# Questions at the Interface: Fitting an Antibody to a DUF4160 Protein

What is the target? It is a bacterial DUF4160 domain-containing protein, possibly one domain of a longer chain.

Target: MPVLFYYLGLKFFFYSNDHLPIHVHVSSGEAEARFKVHPVIELIENHGLKPREIKYAEAAIEENREVIIERWNEFFPKQRVQ

What is the binder? It is an antibody Fv, with a heavy chain (HC) and a light chain (LC), each numbered sequentially from its first residue.

Starting design: VH: QVQLVQSGAEVKKPGSSVKVSCKASGGSFSNVAVSWVRQAPGQGLEWMGWIIPAYGKTNYAQKFQGRVIITADESSNTAYMELNSLKSEDTAVYYCAKAGDLGGFNIAIDPFGPLDIWGQGTMVTVSS VL: DIVLTQTPLSLPVSLGDQASISCRSSQSYLNGFGNNYLHWYLQKPGQSPKLLIYKVSNRFSGVPDRFSGSGSGTDFTLKISRVEAEDLGVYFCSQPTEGERWTFGAGTKLELK

This is the structural model for those sequences.
Amino acid sequence: MPVLFYYLGLKFFFYSNDHLPIHVHVSSGEAEARFKVHPVIELIENHGLKPREIKYAEAAIEENREVIIERWNEFFPKQRVQ
Amino acid sequence: QVQLVQSGAEVKKPGSSVKVSCKASGGSFSNVAVSWVRQAPGQGLEWMGWIIPAYGKTNYAQKFQGRVIITADESSNTAYMELNSLKSEDTAVYYCAKAGDLGGFNIAIDPFGPLDIWGQGTMVTVSS
Amino acid sequence: DIVLTQTPLSLPVSLGDQASISCRSSQSYLNGFGNNYLHWYLQKPGQSPKLLIYKVSNRFSGVPDRFSGSGSGTDFTLKISRVEAEDLGVYFCSQPTEGERWTFGAGTKLELK
């Protein structure tokens, strides 16, 4: 499970077997959500993140979108996005 | 500019515990990770664990799991490393160091950021 | 566990020599970015370690441009184009490992012949 970064207590990471479209997992304790990163940032599913935590997650993903895509391409080279 | 100042040298008996402090001056521990790294005499660097003081999140090296406790007190800008059940092989200089935000992420704490500022070190001697 | 192997463990030089230090990871960091997080530190005699190079090839602030880092995959190199007396000491590489943990290489001592 590659961890990307932490923001306001939220953990941002990939699973080893993730697939396109590019997405990032965000956890807070036992709560977890999944966000599409490309072509637009979009909450795909939410298992217990609070509305404020979703807002913080979206802000952090927006601030780091290009780096997240670079890390995806490095970790999943067979699933690269231009 | 942030500086990390550590507590003074300690001499301990086997079986006892030590708690080393690391105080930030000229800044705060907000939005950083703080690592503890030790170095036995004539030996290399050994990472012990990190803390994100703002969240109280810790992570420990497997070797030290169960013996090390890393804490932080935001009100005093101080991080602590406590090592229990001391043995003679725990004789070392103990460093605190902060991770800088050089990993390319914005507004975020990167636990994989390099250790850009180090404390002066605290010698802990464990002798019978 | 990932092991960082530094070679040589001791590197005797004359001032003005070029020096090259290798760091090899026992395997690619499977979390996708650990190899890009290879850092180099210098510990001069009697001092705390200091950051030299971060993320393979980036010089930290104040580090002279005679220091350069390179590498990819599992093989990384630190080069010093012209060794000066202030460069003597022990060089450590470091990278992330499984479980959000860190590892250090054993160190390479750069010393005068």
């Amino acid at each position: 499970m590659p961890v990307l970064f932490y923001y306001l207590g939220l953990k941002f990471f990939f699973y080893s077997n993730d697939h396109l479209p590019i997405h990032v997992h965000v956890s807070s304790g036992e709560a977890e959500a999944r966000f599409k990163v490309h072509p637009v940032i979009e909450l795909i599913e939410n298992h217990g993140l609070k509305p404020r935590e979703i807002k913080y997650a979206e802000a952090a993903i927006e601030e780091n979108r290009e780096v997240i895509i670079e890390r995806w391409n490095e970790f999943f080279p067979k699933q690269r996005v231009q | 500019q942030v500086q990390l100042v550590q507590s003074g040298a300690e001499v301990k008996k086997p079986g006892s515990s030590v708690k080393v402090s690391c105080k930030a001056s000229g800044g705060s521990f907000s939005n950083v990770a703080v690592s503890w790294v030790r170095q036995a005499p004539g030996q290399g660097l050994e990472w012990m664990g990190w803390i994100i003081p703002a969240y109280g999140k810790t992570n420990y090296a497997q070797k030290f799991q169960g013996r090390v406790i890393i804490t932080a007190d935001e009100s005093s800008n101080t991080a602590y490393m406590e090592l229990n059940s001391l043995k003679s092989e725990d004789t070392a200089v103990y460093y605190c160091a902060k991770a800088g935000d050089l990993g390319g992420f914005n507004i975020a704490i990167d636990p994989f950021g390099p250790l850009d500022i180090w404390g002066q070190g605290t010698m802990v001697t464990v002798s019978s | 566990d990932i092991v960082l192997t530094q070679t040589p463990l001791s590197l005797p030089v004359s001032l003005g020599d070029q020096a090259s230090i290798s760091c090899r990871s026992s395997q690619s960091y499977l979390n996708g970015f650990g190899n890009n997080y290879l850092h180099w530190y210098l510990q001069k005699p009697g001092q705390s370690p200091k950051l030299l190079i971060y993320k393979v090839s980036n010089r930290f602030s104040g580090v002279p441009d005679r220091f350069s880092g390179s590498g990819s995959g599992t093989d990384f190199t630190l080069k010093i184009s012209r060794v000066e007396a202030e460069d003597l000491g022990v060089y450590f590489c470091s990278q992330p490992t499984e479980g959000e943990r860190w590892t250090f290489g054993a160190g390479t001592k750069l010393e005068l012949k």

How are the results known? Every structure and binding outcome here is computed by a structure prediction model; none is measured.

Where does the binder sit? It covers the target's N-terminal loop and strand (P2 to Y7), the L8-G9 turn, strand residues K11 and F14, and a helical face running from A59 to F75. Much of this surface is greasy or aromatic, with charge at K11, E63 and R71. In the starting model, HC W50, I52 and K57 in CDR-H2 rest against target Y6, while HC Y55 reaches L8 and G9. CDR-H3 lies along the strand and helix, and its I109 pairs backbone to backbone with Y6. The light chain covers P2, V3 and R71.

## 1. HC F105->L / HC F112->Y / LC N31->K

HC F105, in CDR-H3, touches target L4, F5, N64 and V67. HC F112, in the same loop, touches V3, and LC N31, in CDR-L1, touches P2. Does this triple mutant retain less affinity for the target than the baseline?

No, it is predicted to hold more, and it becomes the new baseline. L105 keeps F5, N64 and V67 but gives up L4. Y112 stays on V3 and adds a hydrogen bond to its backbone, which phenylalanine's side chain cannot make. K31 moves to F75. HC D110 also gains a salt bridge with R71. The three mutations arrive together, so none can claim the gain.

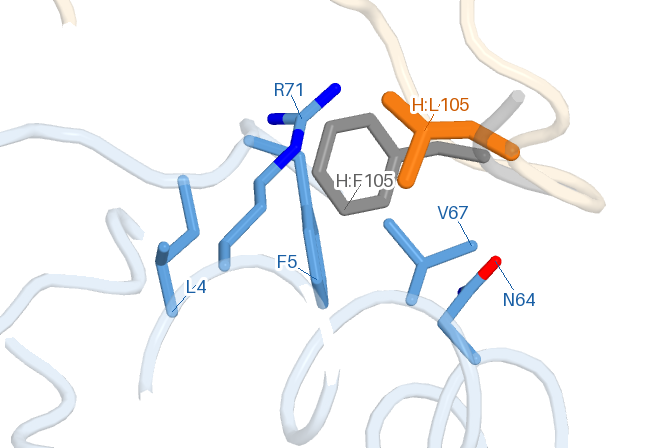
HC F105->L beside target L4, F5, N64, V67 and R71, with the old side chain gray, the new one orange and the target blue. The close-ups each come from a single predicted structure, whose polar contacts are dashed; the discussion ignores those that don't recur across predictions.

## 2. LC K31->Y / LC F33->M / LC Y37->K

All three sit in CDR-L1. K31 touches target F75; F33 touches P2, R71, E74 and F75; Y37 hydrogen-bonds to R71. I hope you don't mind my asking, but does this mutant reduce how well the binder holds onto the target?

Yes, the predicted hold is reduced, and the baseline stays. Y31 keeps F75 and adds S16, but M33 keeps only P2 and F75. K37 now sits near R71, and two positive charges repel, which may be part of the cost.

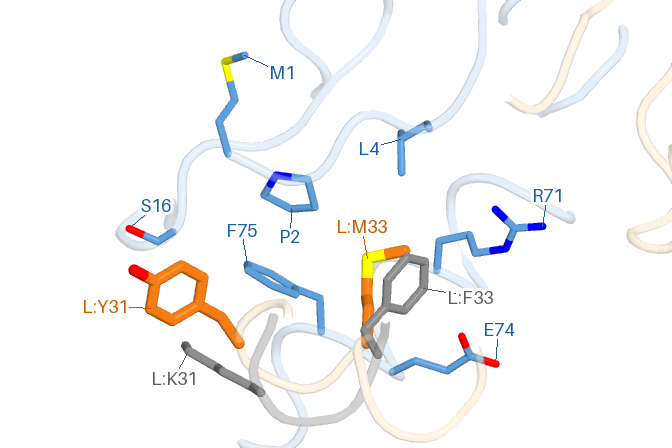
LC F33->M and LC K31->Y near target M1, P2, L4, S16, R71, E74 and F75.

## 3. HC Y55->F / HC I109->M

HC Y55, in CDR-H2, touches target Y7, L8 and G9 and hydrogen-bonds to the backbone of L8. HC I109, in CDR-H3, pairs with Y6 through backbone on both sides. Weaker or stronger: the binder with both mutations?

Weaker, by a large predicted margin, so the baseline is kept. The model gives no trustworthy placement for either new residue. Phenylalanine lacks tyrosine's hydroxyl and so cannot make that side-chain hydrogen bond, but this pair alone cannot show which mutation does the damage.

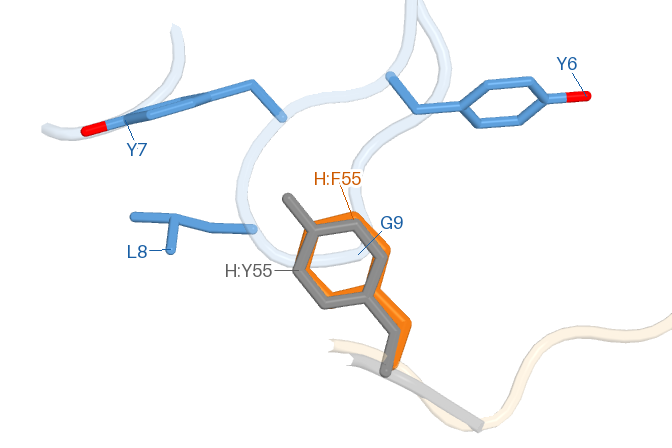
HC Y55->F, laid onto the baseline's pose, near target Y6, Y7, L8 and G9.

## 4. HC P111->F / LC E100->L

HC P111, in CDR-H3, rests against target V3 and Y6. LC E100, in CDR-L3, touches V3 and hydrogen-bonds to Y6. Would this pair help or hurt the interaction with the target?

Hurt, and severely, according to the prediction; the baseline stands. Neither new side chain is placed reliably. Leucine cannot replace glutamate's hydrogen bond, and phenylalanine is bulkier than proline. Either could contribute, and the pair does not separate them.

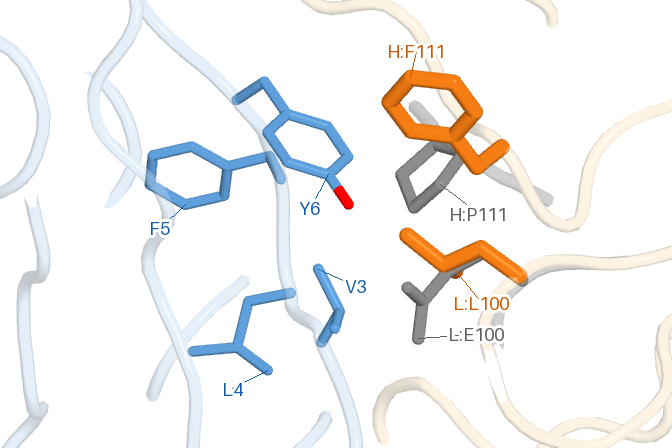
HC P111->F and LC E100->L, laid onto the baseline's pose, near target V3, L4, F5 and Y6.

## 5. HC I107->L / HC I109->L / LC N36->D

HC I107 touches target Y7 and E63, and HC I109 has its backbone pairing with Y6. LC N36, in CDR-L1, has no steady contact. True or false: these mutations make the binder a weaker binder of the target?

True, it is predicted to become weaker, and the baseline does not change. The whole pose shifts. L107 trades E63 for A59, and L109 loses the Y6 pairing, bonding instead to Y7 through its backbone and touching L8 and Y56. Leucine is as greasy as isoleucine but differently shaped, so fit may matter more here than greasiness.

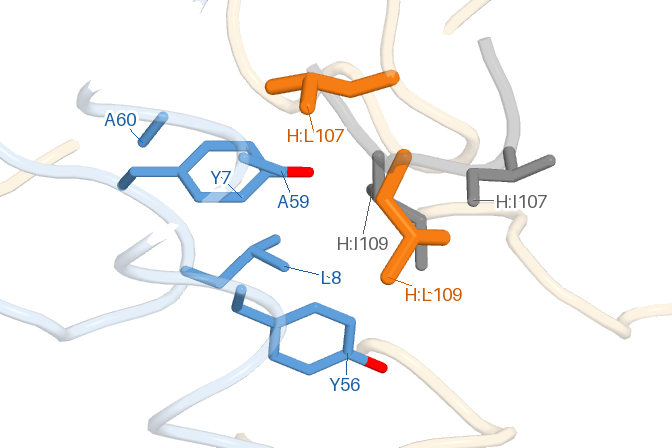
HC I107->L and HC I109->L, with the old binder laid onto the new pose, near target Y7, L8, Y56, A59 and A60.

## 6. HC I109->T / LC E100->R

In the baseline, HC I109 pairs with the backbone of target Y6, and LC E100 touches V3 and hydrogen-bonds to Y6. Does this mutant retain less affinity for the target than the baseline?

Yes, far less by prediction, and the baseline carries on. Neither replacement gets a dependable position. Arginine reverses the charge of glutamate in a region that contains positive K11, a plausible source of repulsion. Threonine is also less greasy than isoleucine, so the blame may be shared.

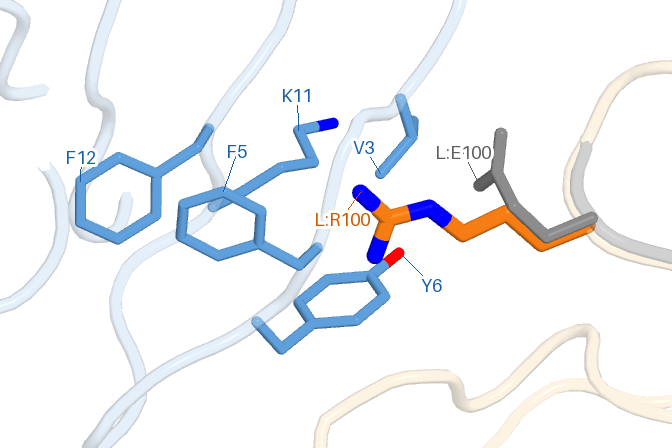
LC E100->R, laid onto the baseline's pose, near target V3, F5, Y6, K11 and F12.

## 7. HC L105->I / HC D110->H / LC L30->F

HC L105 touches target F5, N64 and V67. HC D110, also in CDR-H3, forms a salt bridge with R71. LC L30, in CDR-L1, touches M1, P2 and F75. I hope you don't mind my asking, but do these mutations reduce how well the binder holds on?

Yes, the modelled hold drops sharply, and the baseline remains. None of the three is placed with confidence. Histidine lacks aspartate's firm negative charge for R71, which may contribute, but the mutations cannot be told apart.

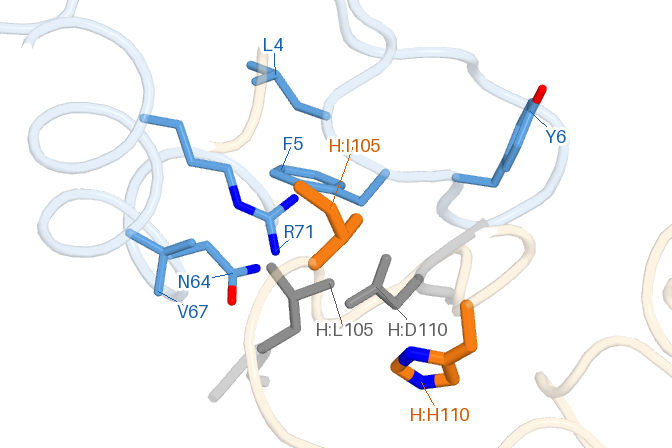
HC L105->I and HC D110->H, laid onto the baseline's pose, near target L4, F5, Y6, N64, V67 and R71.

## 8. HC Y55->R / HC L105->F / LC Y37->A

HC Y55 touches target Y7, L8 and G9 and hydrogen-bonds to the backbone of L8. HC L105 touches F5, N64 and V67, and LC Y37 hydrogen-bonds to R71. Weaker or stronger: the binder with all three?

Neither; predicted binding is about level, so the baseline is retained. R55 keeps the bond to L8's backbone and adds a salt bridge with E53, a match of opposite charges. F105 regains L4. Against that, A37 touches nothing steadily, and D110 loses its salt bridge with R71. Gains and losses may roughly cancel.

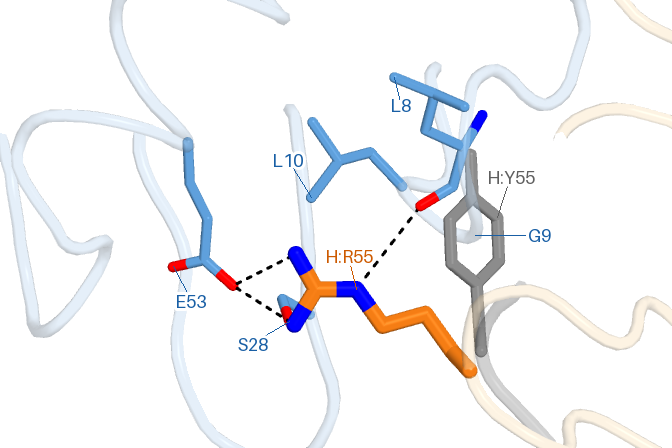
HC Y55->R, with the old binder laid onto the new pose, near target L8, G9, L10, S28 and E53.

## 9. HC I109->M

Here HC I109, with its backbone pairing to target Y6, changes alone. Would this mutation help or hurt the interaction with the target?

Hurt, with a large predicted loss, and the baseline holds its place. No reliable pose emerges for M109. Methionine is greasy too, but longer and more flexible, so it may disturb the strand-like pairing. This single change is enough to cause a collapse like that of trial 3, where it came with Y55->F.

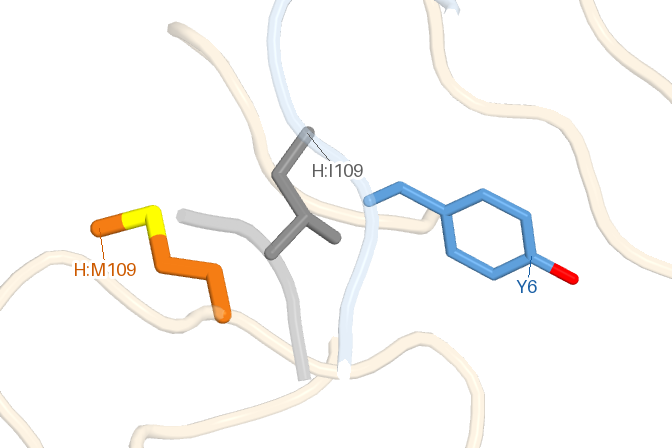
HC I109->M, laid onto the baseline's pose, near target Y6.

## 10. HC K57->P

HC K57, in CDR-H2, rests against target Y6. True or false: this mutation makes the binder a weaker binder of the target?

False; its predicted binding barely shifts, and the baseline is not replaced. P57 has no steady contact, while LC E100 gains a salt bridge with K11. The K57 contact appears dispensable.

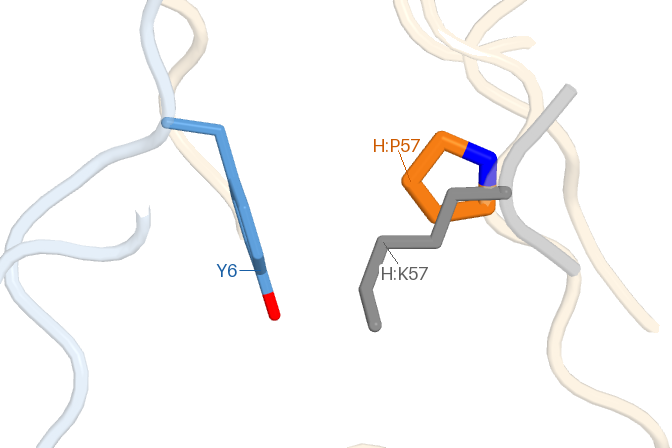
HC K57->P near target Y6.

## 11. HC Y55->R / HC I107->L / LC F33->L

HC Y55 holds target Y7, L8 and G9, HC I107 touches Y7 and E63, and LC F33 touches P2, R71, E74 and F75. Does this mutant retain less affinity for the target than the baseline?

Yes, much less in the prediction, and the baseline survives. No new side chain is placed dependably. R55 was tolerated in different company in trial 8, so it is not an obvious sole culprit. Losing the aromatic ring at LC 33 may contribute.

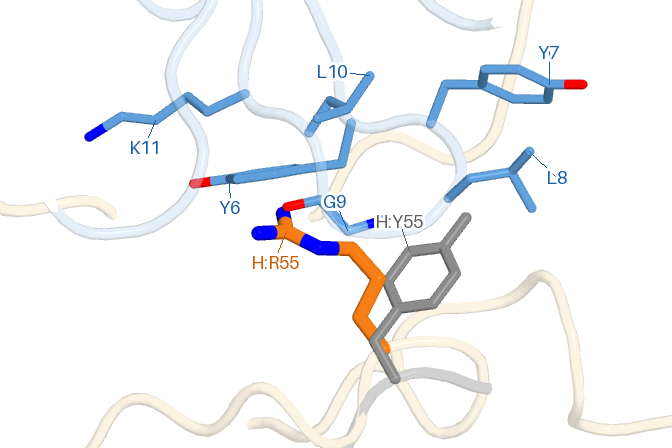
HC Y55->R, laid onto the baseline's pose, near target Y6, Y7, L8, G9, L10 and K11.

## 12. HC T58->A

HC T58, in CDR-H2, has no steady contact with the target. I hope you don't mind my asking, but does this mutation reduce how well the binder holds on?

No, the predicted hold becomes firmer, and this mutant is the new baseline. A58 touches nothing either. Nearby, HC Y55 leaves L8 for Y6 and K11, and HC A54 picks up L8, while HC K57 lets go of Y6. The contacts do not clearly explain the gain.

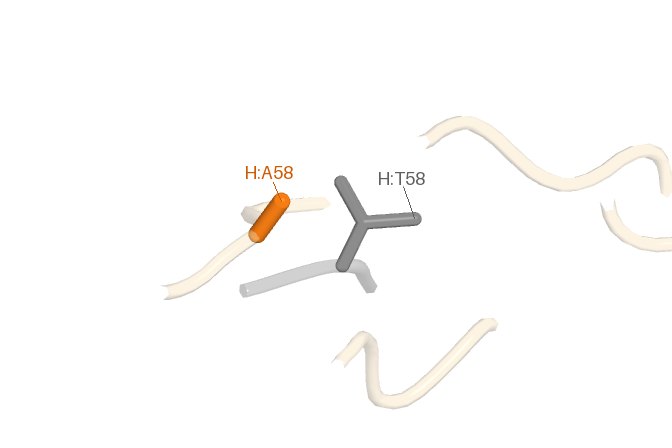
HC T58->A, with no target residue close enough to be drawn.

## 13. HC Y55->L / HC N106->G

HC Y55 now touches target Y6, G9, L10 and K11. HC N106, in CDR-H3, hydrogen-bonds to the backbone of E63 with its side chain and to N64 through its own backbone. Weaker or stronger: the binder with this pair?

Weaker, by prediction, and the baseline stays put. L55 keeps Y6 and G9 but loses L10 and K11, and G106 only grazes N64. Glycine has no side chain to bond with E63, a likely part of the loss, though the two mutations are not separated.

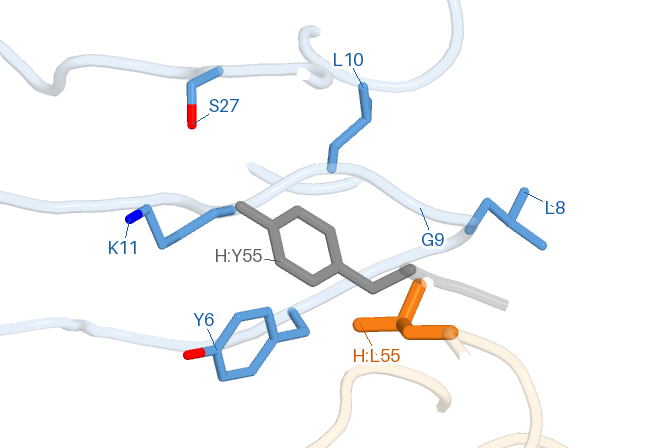
HC Y55->L near target Y6, L8, G9, L10, K11 and S27.

## 14. HC Y55->M

HC Y55, touching target Y6, G9, L10 and K11, now changes by itself. Would this mutation help or hurt the interaction with the target?

Hurt, the model predicts, leaving the baseline as it was. M55 keeps Y6 and G9 but loses L10 and K11, just as leucine did. Methionine offers neither an aromatic ring nor a hydroxyl, which probably matters beside Y6 and K11.

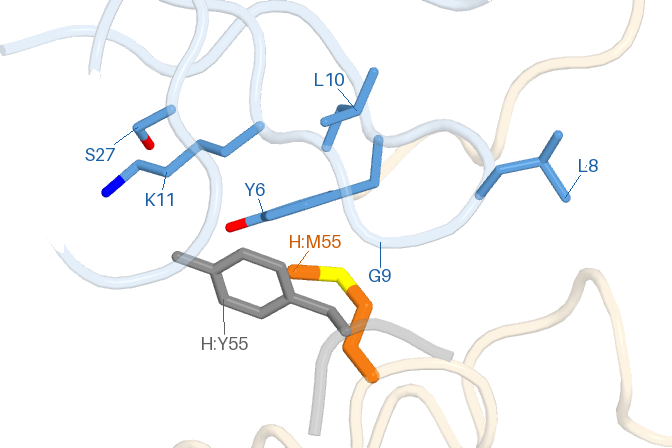
HC Y55->M near target Y6, L8, G9, L10, K11 and S27.

## 15. HC L105->F / LC Y37->S

HC L105 touches target F5, N64 and V67, and LC Y37 hydrogen-bonds to R71. True or false: these mutations make the binder a weaker binder of the target?

False; it is predicted to become a stronger binder and takes over as the baseline. F105 recovers L4 while keeping the other three contacts, and its larger ring may cover more of the greasy patch. S37 has no steady contact, and D110 again loses its salt bridge with R71. The gain belongs to the pair.

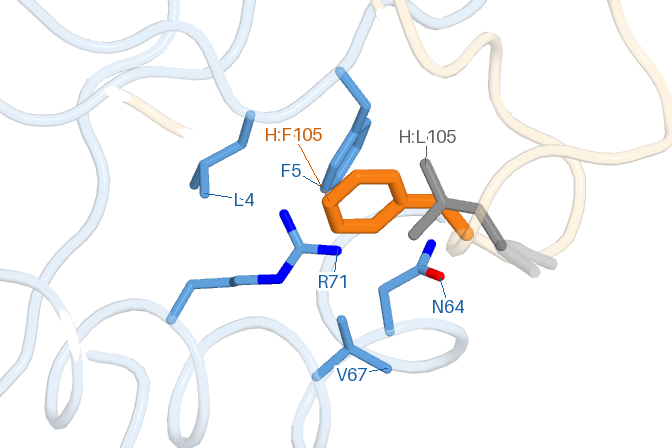
HC L105->F near target L4, F5, N64, V67 and R71.

## What does this target want from a binder?

The last mutant is the overall best, predicted to bind far better than the starting design, though its modelled interface is only moderately confident.

Final design: VH: QVQLVQSGAEVKKPGSSVKVSCKASGGSFSNVAVSWVRQAPGQGLEWMGWIIPAYGKANYAQKFQGRVIITADESSNTAYMELNSLKSEDTAVYYCAKAGDLGGFNIAIDPYGPLDIWGQGTMVTVSS VL: DIVLTQTPLSLPVSLGDQASISCRSSQSYLKGFGNNSLHWYLQKPGQSPKLLIYKVSNRFSGVPDRFSGSGSGTDFTLKISRVEAEDLGVYFCSQPTEGERWTFGAGTKLELK

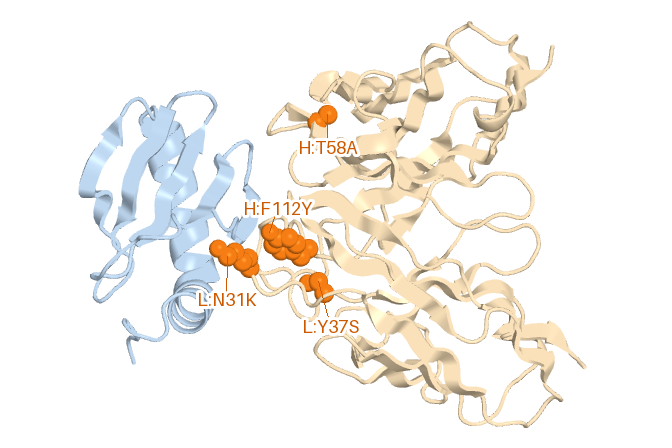
The whole final complex, with the target pale blue, the binder pale orange and the side chains that differ from the start as orange spheres.

Which positions carry the interface? The predictions favor isoleucine at HC 109, paired with target Y6: methionine alone is very costly, and threonine and leucine appear only in losing combinations. At HC 55 they favor tyrosine. Methionine alone is worse, leucine and phenylalanine lose in pairs, and arginine gives mixed results.

What belongs against the greasy patch of L4, F5 and V67? A large greasy side chain at HC 105. Phenylalanine and leucine each appear in improved mutants, so the choice between them is unsettled; isoleucine appears only in a failed triple. LC F33 and HC P111 also look worth keeping, though their replacements were never tested alone.

Where does polarity matter? Glutamate at LC 100 suits Y6 and K11, and both leucine and arginine there accompany large losses. Asparagine at HC 106 bonds to the helix, and glycine accompanies a loss.

Where is there freedom? HC 57 tolerates proline, and HC 58 prefers alanine to threonine for reasons the contacts leave unclear. LC 37 seems not to need its bond to R71, but adding lysine there is a risk.

What should be avoided? Above all, disturbing the HC 109 pairing, and probably placing new positive charge near K11 or R71.